# A nanobody against a bacterial polyhydroxyalkanoic acid synthase

One lysine stood out at this site: set on a helix beside a stretch of oily side chains, it formed the only salt bridge with the starting nanobody. It belonged to our target, polyhydroxyalkanoic acid synthase from Bacteriovoracales, of which the sequence here may be a single domain.

The target: MGIKIDYLNMKDSNEAYQKVKTLITPEYIEKFQVKADINYDDDKKIVKAKGTGFTLVLCFLDQHCDVDLDLSFLLKPLKSKILEKIERQIKKNL

The starting nanobody: QVQLQESGGGLVQAGGSLRLSCAASGSISIVSAMGWYRQAPGKQREFVAISFGFLEEVAGSVKGRFTISRDNAKNTVYLQMNSLEPEDTAVYYCNVLYRNTAYWGQGTQVTVSA

Modelled complex:
């Protein structure tokens, strides 16, 4: 189950996508002691981060960002904490 | 291949403490996630604790009593169990998620007497 993050200080989805794209890099994610391969789809405004046991998808729509997190069985107990952390980090920049 | 060896189990009186250890061998790389499950006689295996990056979680039934920690240099996870109760009696299994494969230890018995 995912979450929705409204834009508070952004004019549109393009601005929001570009802001988060510069934030969410492999180096940024490694600060949390986690590794991920990150793909950016500029046309669809999608950021996908994929690592061992997880896939995170950020989709930037007209008025909000949809966050979808898929976890392997062993990581599922952490889903709420991971989503809360993501929401806090993204909201600081939107 | 990853092999896991639990240690630290045993018999303890209610209210006591135990510290479980689980070392992963066969790899020098830091594992993504390490954790603990347990299984009491006649019951299904249940979640106890997980450590992943800087995040950790414990099961609601042991929150405040059990603490998980790791030594990444040794690929070792620990479970500190305080204020033990008879219902904590179970075989405790460590687990790791490494390169998208789950590995499980043989288990270590913890018995809490009244």
């Amino acid at each position: 189950m995912g979450i929705k993050i409204d834009y508070l200080n952004m004019k549109d989805s393009n601005e929001a996508y570009q802001k988060v794209k510069t934030l969410i890099t492999p180096e940024y994610i490694e600060k949390f002691q986690v590794k991920a391969d990150i793909n950016y789809d500029d046309d669809k405004k999608i950021v996908k981060a994929k690592g061992t046991g997880f896939t995170l998808v950020l989709c930037f729509l007209d008025q909000h960002c949809d966050v979808d997190l898929d976890l392997s069985f062993l990581l599922k107990p952490l889903k709420s904490k991971i989503l809360e952390k993501i929401e806090r980090q993204i909201k600081k920049n939107l | 291949q990853v092999q896991l060896q639990e240690s630290g189990g045993g018999l303890v009186q209610a209210g006591g403490s135990l510290r479980l250890s689980c070392a992963a061998s066969g790899s020098i790389s830091i594992v993504s996630a390490m954790g603990w499950y347990r299984q009491a006689p006649g019951k299904q295996r249940e979640f106890v604790a997980i450590s992943f990056g800087f995040l950790e979680e414990v099961a609601g039934s042991v929150k405040g009593r059990f603490t998980i920690s790791r030594d990444n240099a040794k690929n070792t996870v620990y479970l500190q169990m305080n204020s033990l109760e008879p219902e904590d009696t179970a075989v405790y299994y460590c687990n790791v998620l490494y390169r998208n494969t789950a590995y499980w230890g043989q288990g270590t018995q913890v018995t809490v007497s009244a």

Every structure and binding outcome here was computed, and none was measured. Numbering runs sequentially along each chain, without an antibody scheme.

At the outset, the binder's CDR2 met that lysine, K81, and lay against target F32, V34, L78 and I82. CDR3 reached the target loop at T52 and G53, while framework residues covered target F73, L74 and P77. Each step began from the best design so far, the parent sequence.

1. We began with F to Y at position 52, in CDR2, where the phenylalanine touched target V34, F54, L75, L78 and I82. Against the parent sequence, predicted binding was stronger, and the substitution was kept. Tyrosine held all those contacts except I82 and added a hydrogen bond to the backbone of target T52. Its hydroxyl probably supplied a polar anchor while the ring stayed among hydrophobic neighbours.

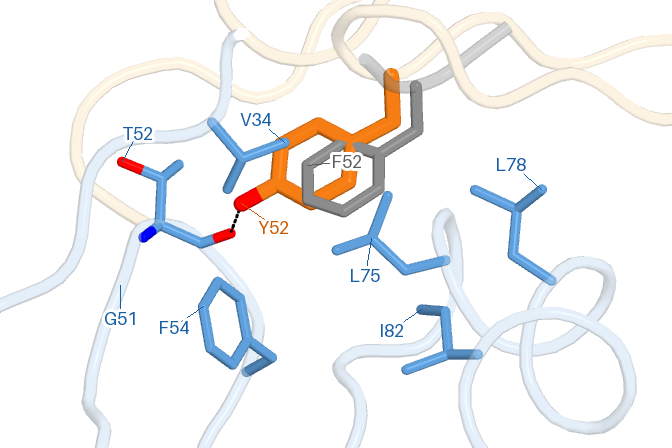
F to Y at position 52 near target V34, T52 and F54, with the old side chain gray, the new one orange and target residues blue. In every panel, a dashed line is a polar contact in that particular model; the description keeps to bonds found in a majority of the models.

2. Next came L to Y at position 55, in CDR2, and L to F at position 97, in CDR3. The first leucine lay against target F32, L78, I82 and K85, the second against T52 and L75. In this variant, modelled binding was far weaker than in the parent sequence. Y55 lost target K85, and F97 traded L75 for G53, S72 and L74. Either ring may have fitted poorly.

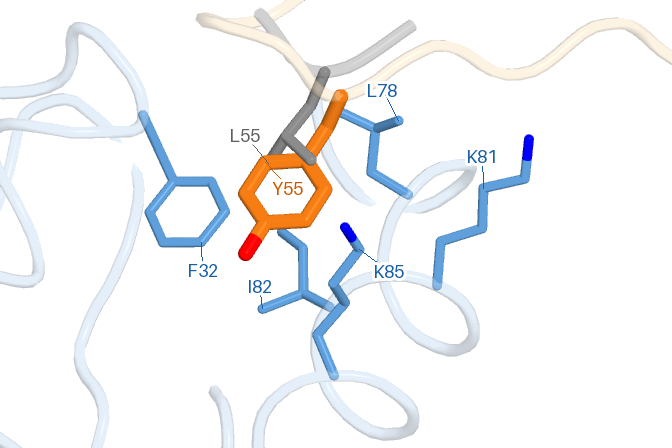
L to Y at position 55, near target F32, L78, I82 and K85.

3. This step paired A to K at position 33, in CDR1, with N to M at position 100, in CDR3. The alanine grazed target L75, and the asparagine hydrogen-bonded to the backbone of target G53. Upon these substitutions, the complex was predicted to form far less readily. M100 found no steady partner, K33 pressed on L75, and several contacts elsewhere disappeared. The lost hydrogen bond and a charge beside leucine were both plausible costs.

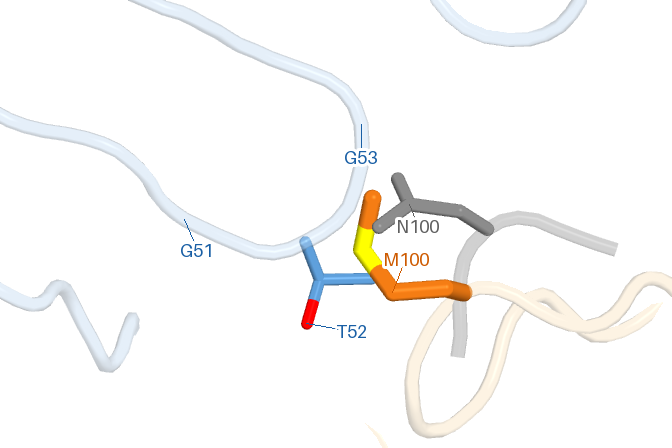
N to M at position 100, beside target G51, T52 and G53.

4. Then came F to Y at position 54, a CDR2 residue that touched target F32 and Q33 and shared a backbone-to-backbone hydrogen bond with F32. The change seemed to do little to predicted binding, and the parent sequence stayed. Tyrosine made the same contacts, suggesting that its hydroxyl had nothing to add here.

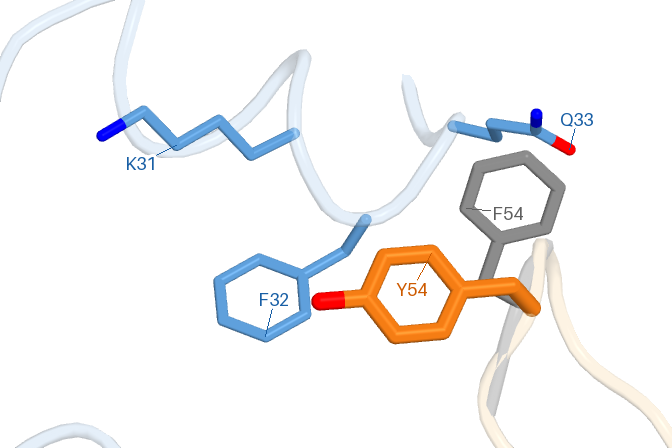
F to Y at position 54, beside target K31, F32 and Q33.

5. L to P at position 97 replaced the leucine resting on target T52 and L75. Compared with the parent sequence, computed binding was far weaker. Proline touched target L74 and L75, and binder N100 lost its hydrogen bond to target G53. Proline restricts the backbone, so it may have bent CDR3 away from a useful shape.

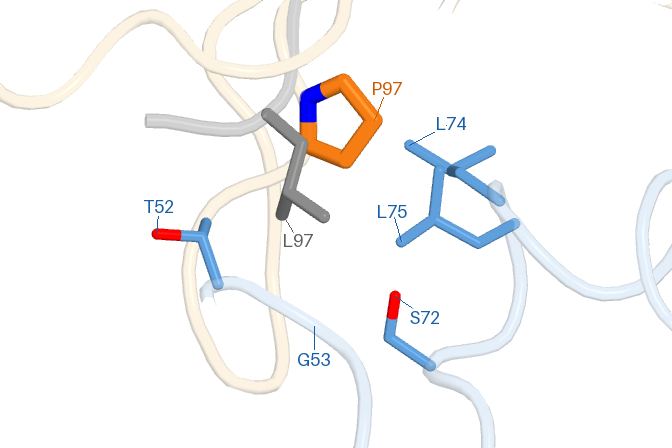
L to P at position 97, near target T52, G53, L74 and L75.

6. I to W at position 50, in CDR2, came with L to S at position 97. The isoleucine touched target L75 and L78, the leucine T52 and L75. This variant was expected to hold the target far more weakly than the parent sequence did. It could not be placed reliably, so contacts offered no explanation. Crowding by tryptophan and loss of hydrophobic surface with serine were both possible.

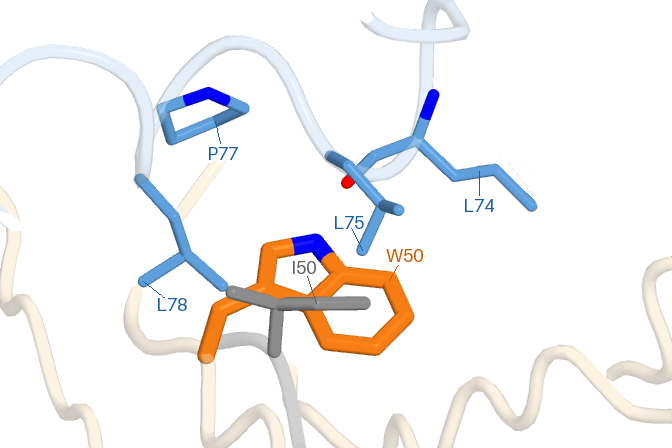
I to W at position 50, with target L74, L75, P77 and L78.

7. I to E at position 50 was joined by Y to I at position 52. Both old residues touched target L75 and L78, and the tyrosine also reached V34, F54 and the T52 backbone. With these substitutions, the modelled complex formed far less readily. No trustworthy arrangement emerged, but a charge facing leucines, or removal of the ring and its hydroxyl, could have been costly.

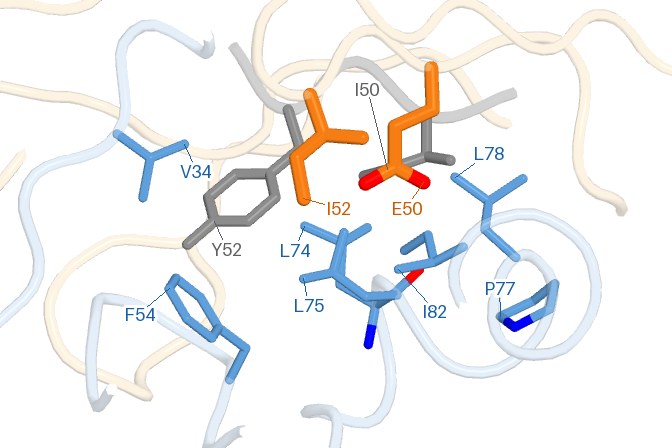
I to E at position 50 and Y to I at position 52, with target V34, F54, L75 and L78.

8. In CDR1, S to D at position 32 altered a serine lying against target T52. The change seemed to help predicted binding, and it entered the parent sequence. Aspartate kept the contact and added a hydrogen bond to T52. A carboxylate is a good hydrogen-bond acceptor, which likely suited this polar spot.

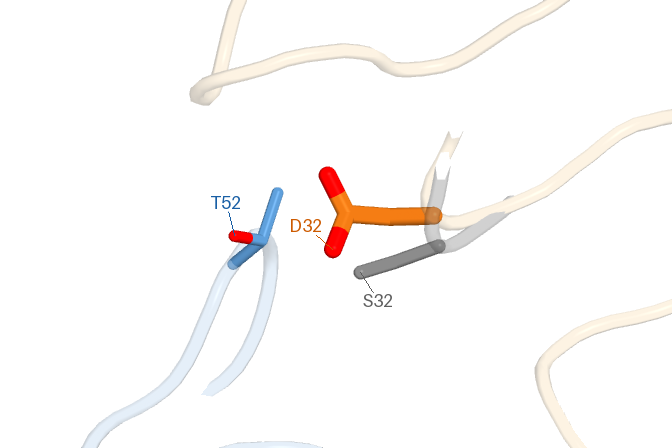
S to D at position 32, beside target T52.

9. A to I at position 102 enlarged a CDR3 residue that touched target L74. Set against the parent sequence, predicted binding was about equivalent, and alanine stayed. Isoleucine reached target F73 as well as L74, but the extra hydrophobic contact apparently brought no net benefit.

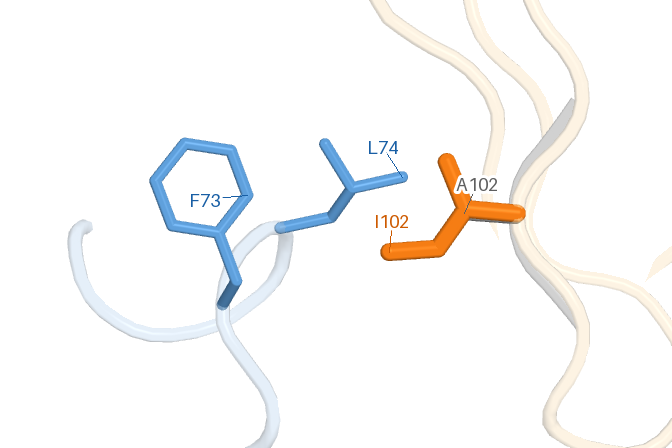
A to I at position 102, beside target F73 and L74.

10. The next step combined D to T at position 32 with N to I at position 95, in CDR3. The aspartate hydrogen-bonded to target T52, and the asparagine touched L74. In this variant, computed binding was weaker than in the parent sequence. T32 only brushed target Q33 and V34, while I95 added F73. Binder L97, N100 and A102 also gave up contacts, so the cost may have come from leaving T52 or from unsettling CDR3.

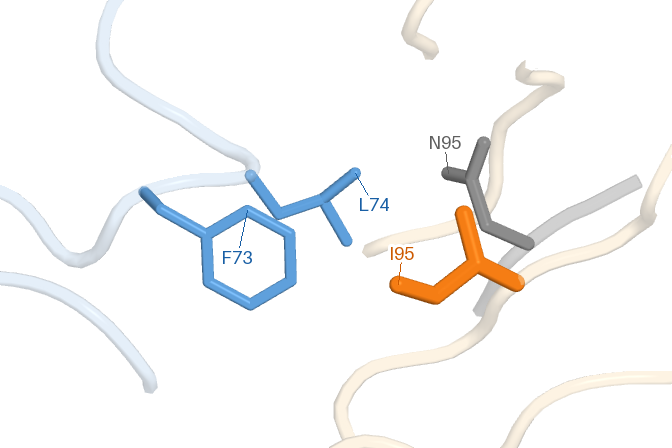
N to I at position 95, beside target F73 and L74.

11. Back in CDR2, F to I at position 54 accompanied L to F at position 55. The phenylalanine touched target F32 and Q33, and the leucine touched F32, L78, I82 and K85. Upon this exchange, the complex was predicted to form more readily, and both substitutions were carried forward. I54 preserved the old contacts, while F55 added target K81. The broader ring may have covered the helix better, although neither substitution was tried alone.

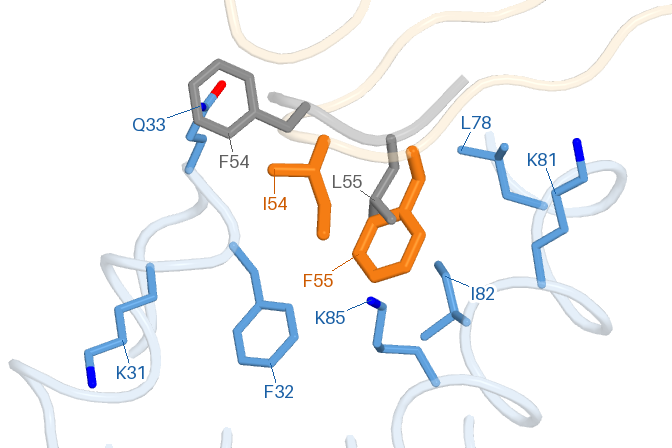
F to I at position 54 and L to F at position 55, near target F32, Q33, K81 and I82.

12. G to Q at position 53 put a side chain on a CDR2 glycine that only skimmed target F32, Q33 and V34. The change seemed to hurt predicted binding badly. Glutamine touched Q33 and V34 and hydrogen-bonded to the Q33 backbone, but binder Y52 lost target V34 and F54. The new bond probably could not repay the disturbance to its neighbour.

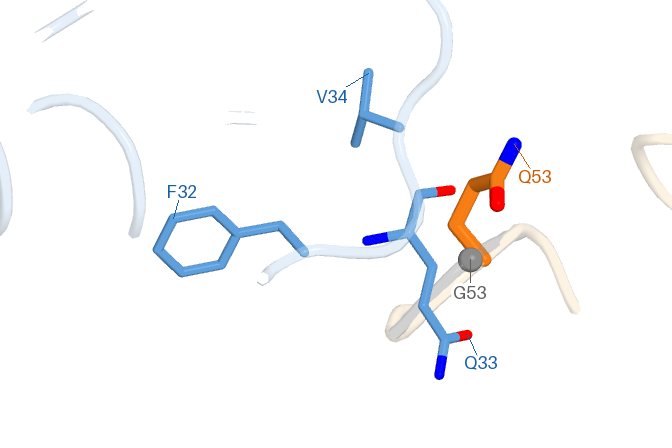
G to Q at position 53, beside target F32, Q33 and V34.

13. I to L at position 54 was paired with E to I at position 56, also in CDR2. The isoleucine met target F32 and Q33, and the glutamate's backbone hydrogen-bonded to K81. Relative to the parent sequence, modelled binding was about equivalent, and neither was kept. Both positions retained their backbone hydrogen bonds, which probably explained their tolerance of new side chains.

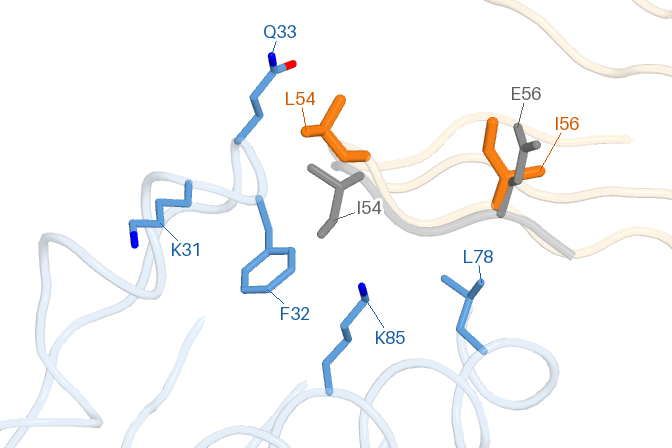
I to L at position 54 and E to I at position 56, near target F32, Q33, L78 and K85.

14. F to S at position 55 came with E to D at position 57, in CDR2. The ring spanned target F32, L78, K81, I82 and K85, and the glutamate made the salt bridge to K81. In this variant, predicted binding was far weaker than in the parent sequence. Serine touched only L78, whereas aspartate preserved the bridge, pointing to lost hydrophobic cover as the likely cause.

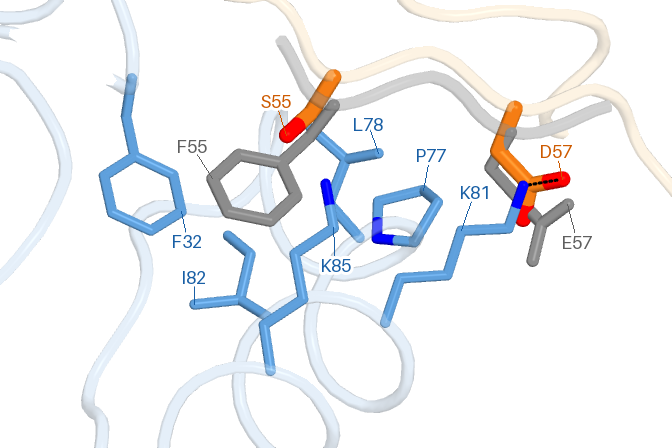
F to S at position 55 and E to D at position 57, near target F32, L78, K81 and I82.

15. E to D at position 57 returned, now with I to S at position 54. The old residues touched target K81 and the F32–Q33 pair, respectively. With these substitutions, the complex was expected to form about as readily, and the parent sequence stood. The salt bridge survived, and serine lost Q33 but added a hydrogen bond to the F32 backbone. Aspartate thus looked tolerable, strengthening the case against serine at position 55.

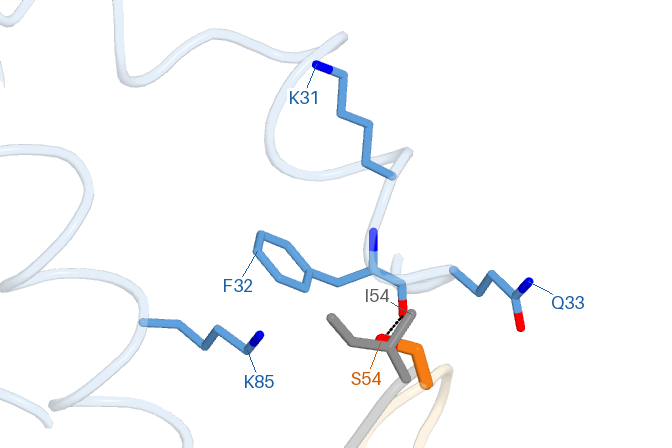
I to S at position 54, near target K31, F32 and Q33.

16. I to F at position 50 was combined with R to H at position 99, in CDR3. The isoleucine rested on target L78, and the arginine scarcely reached T52. The pair seemed to hurt computed binding. Phenylalanine touched L75 instead of L78, while histidine stayed marginal. A poorer fit at position 50 was plausible, though not isolated.

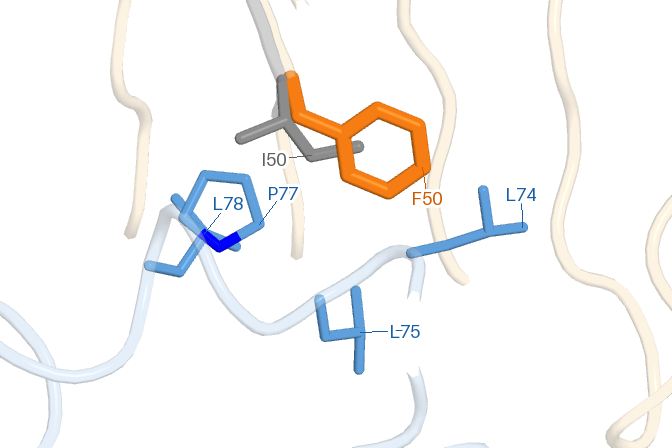
I to F at position 50, near target L75 and L78.

17. I to M at position 50 went with F to R at position 55. Both old residues touched target L78, and the ring also covered F32, K81, I82 and K85. Against the parent sequence, predicted binding was far weaker. The modelled placement was too uncertain to read contacts from, though arginine might have been repelled by those lysines.

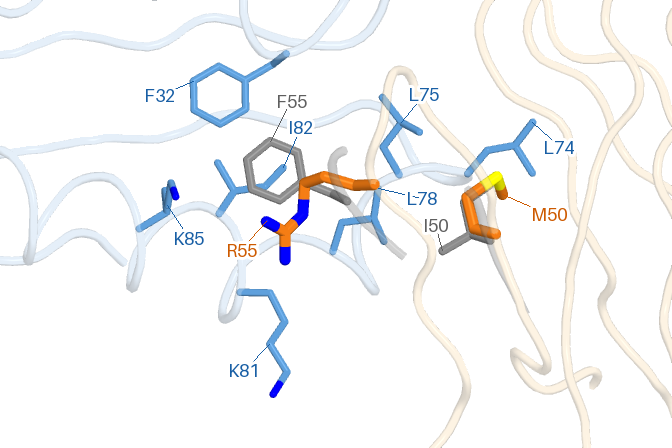
I to M at position 50 and F to R at position 55, with target F32, L78, K81 and K85.

18. D to Y at position 32 replaced the aspartate lying against target T52. In this variant, modelled binding was about as strong as in the parent sequence, and aspartate stayed. Tyrosine turned to target Q33, V34 and K35, while binder N100 lost T52 and A102 lost L74. Gains and losses may have cancelled.

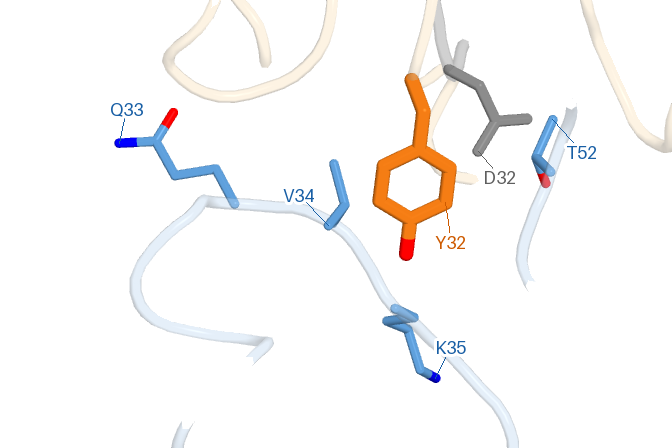
D to Y at position 32, near target Q33, V34, K35 and T52.

The best design was therefore the one from step 11. It carried S to D at position 32, F to Y at position 52, F to I at position 54 and L to F at position 55. It was predicted to bind far better than the starting nanobody, through a confidently modelled interface.

Its sequence: QVQLQESGGGLVQAGGSLRLSCAASGSISIVDAMGWYRQAPGKQREFVAISYGIFEEVAGSVKGRFTISRDNAKNTVYLQMNSLEPEDTAVYYCNVLYRNTAYWGQGTQVTVSA

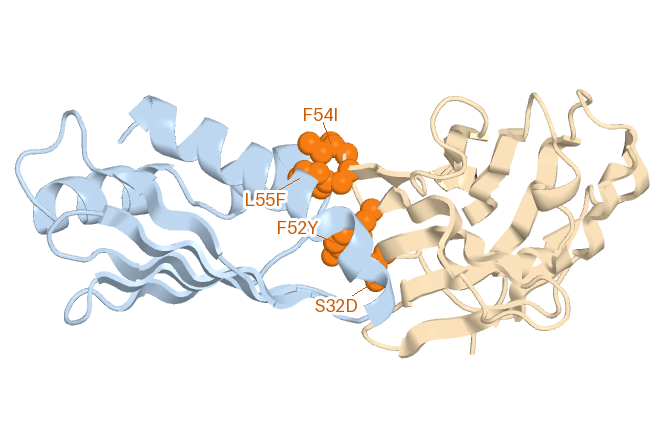
The whole final complex, with the target pale blue, the binder pale orange and side chains that differ from the start as orange spheres.

So what did this target want? The predictions favored two aromatic residues in the binder's CDR2: tyrosine at position 52, combining hydrophobic contact with a hydrogen bond to the target T52 backbone, and phenylalanine at 55, spread over target F32 and the helix from L78 to K85. Around them, they favored isoleucine at 50, glycine at 53, leucine at 97, and asparagine at 100 for its bond to the target G53 backbone. At binder position 32, aspartate outdid serine, and tyrosine did about as well as aspartate.

Binder positions 54 and 56, which hydrogen-bonded through their backbones, were permissive, and either acidic residue at 57 kept the bridge to target K81. Framework Y37, F47 and W104 covered target F73, L74 and P77, but were never varied.

The predictions argued against glutamine at binder position 53 and proline at 97. Less directly, since these came in paired substitutions, they also argued against bulky rings or a charge at 50, and against a small polar or positively charged side chain at 55.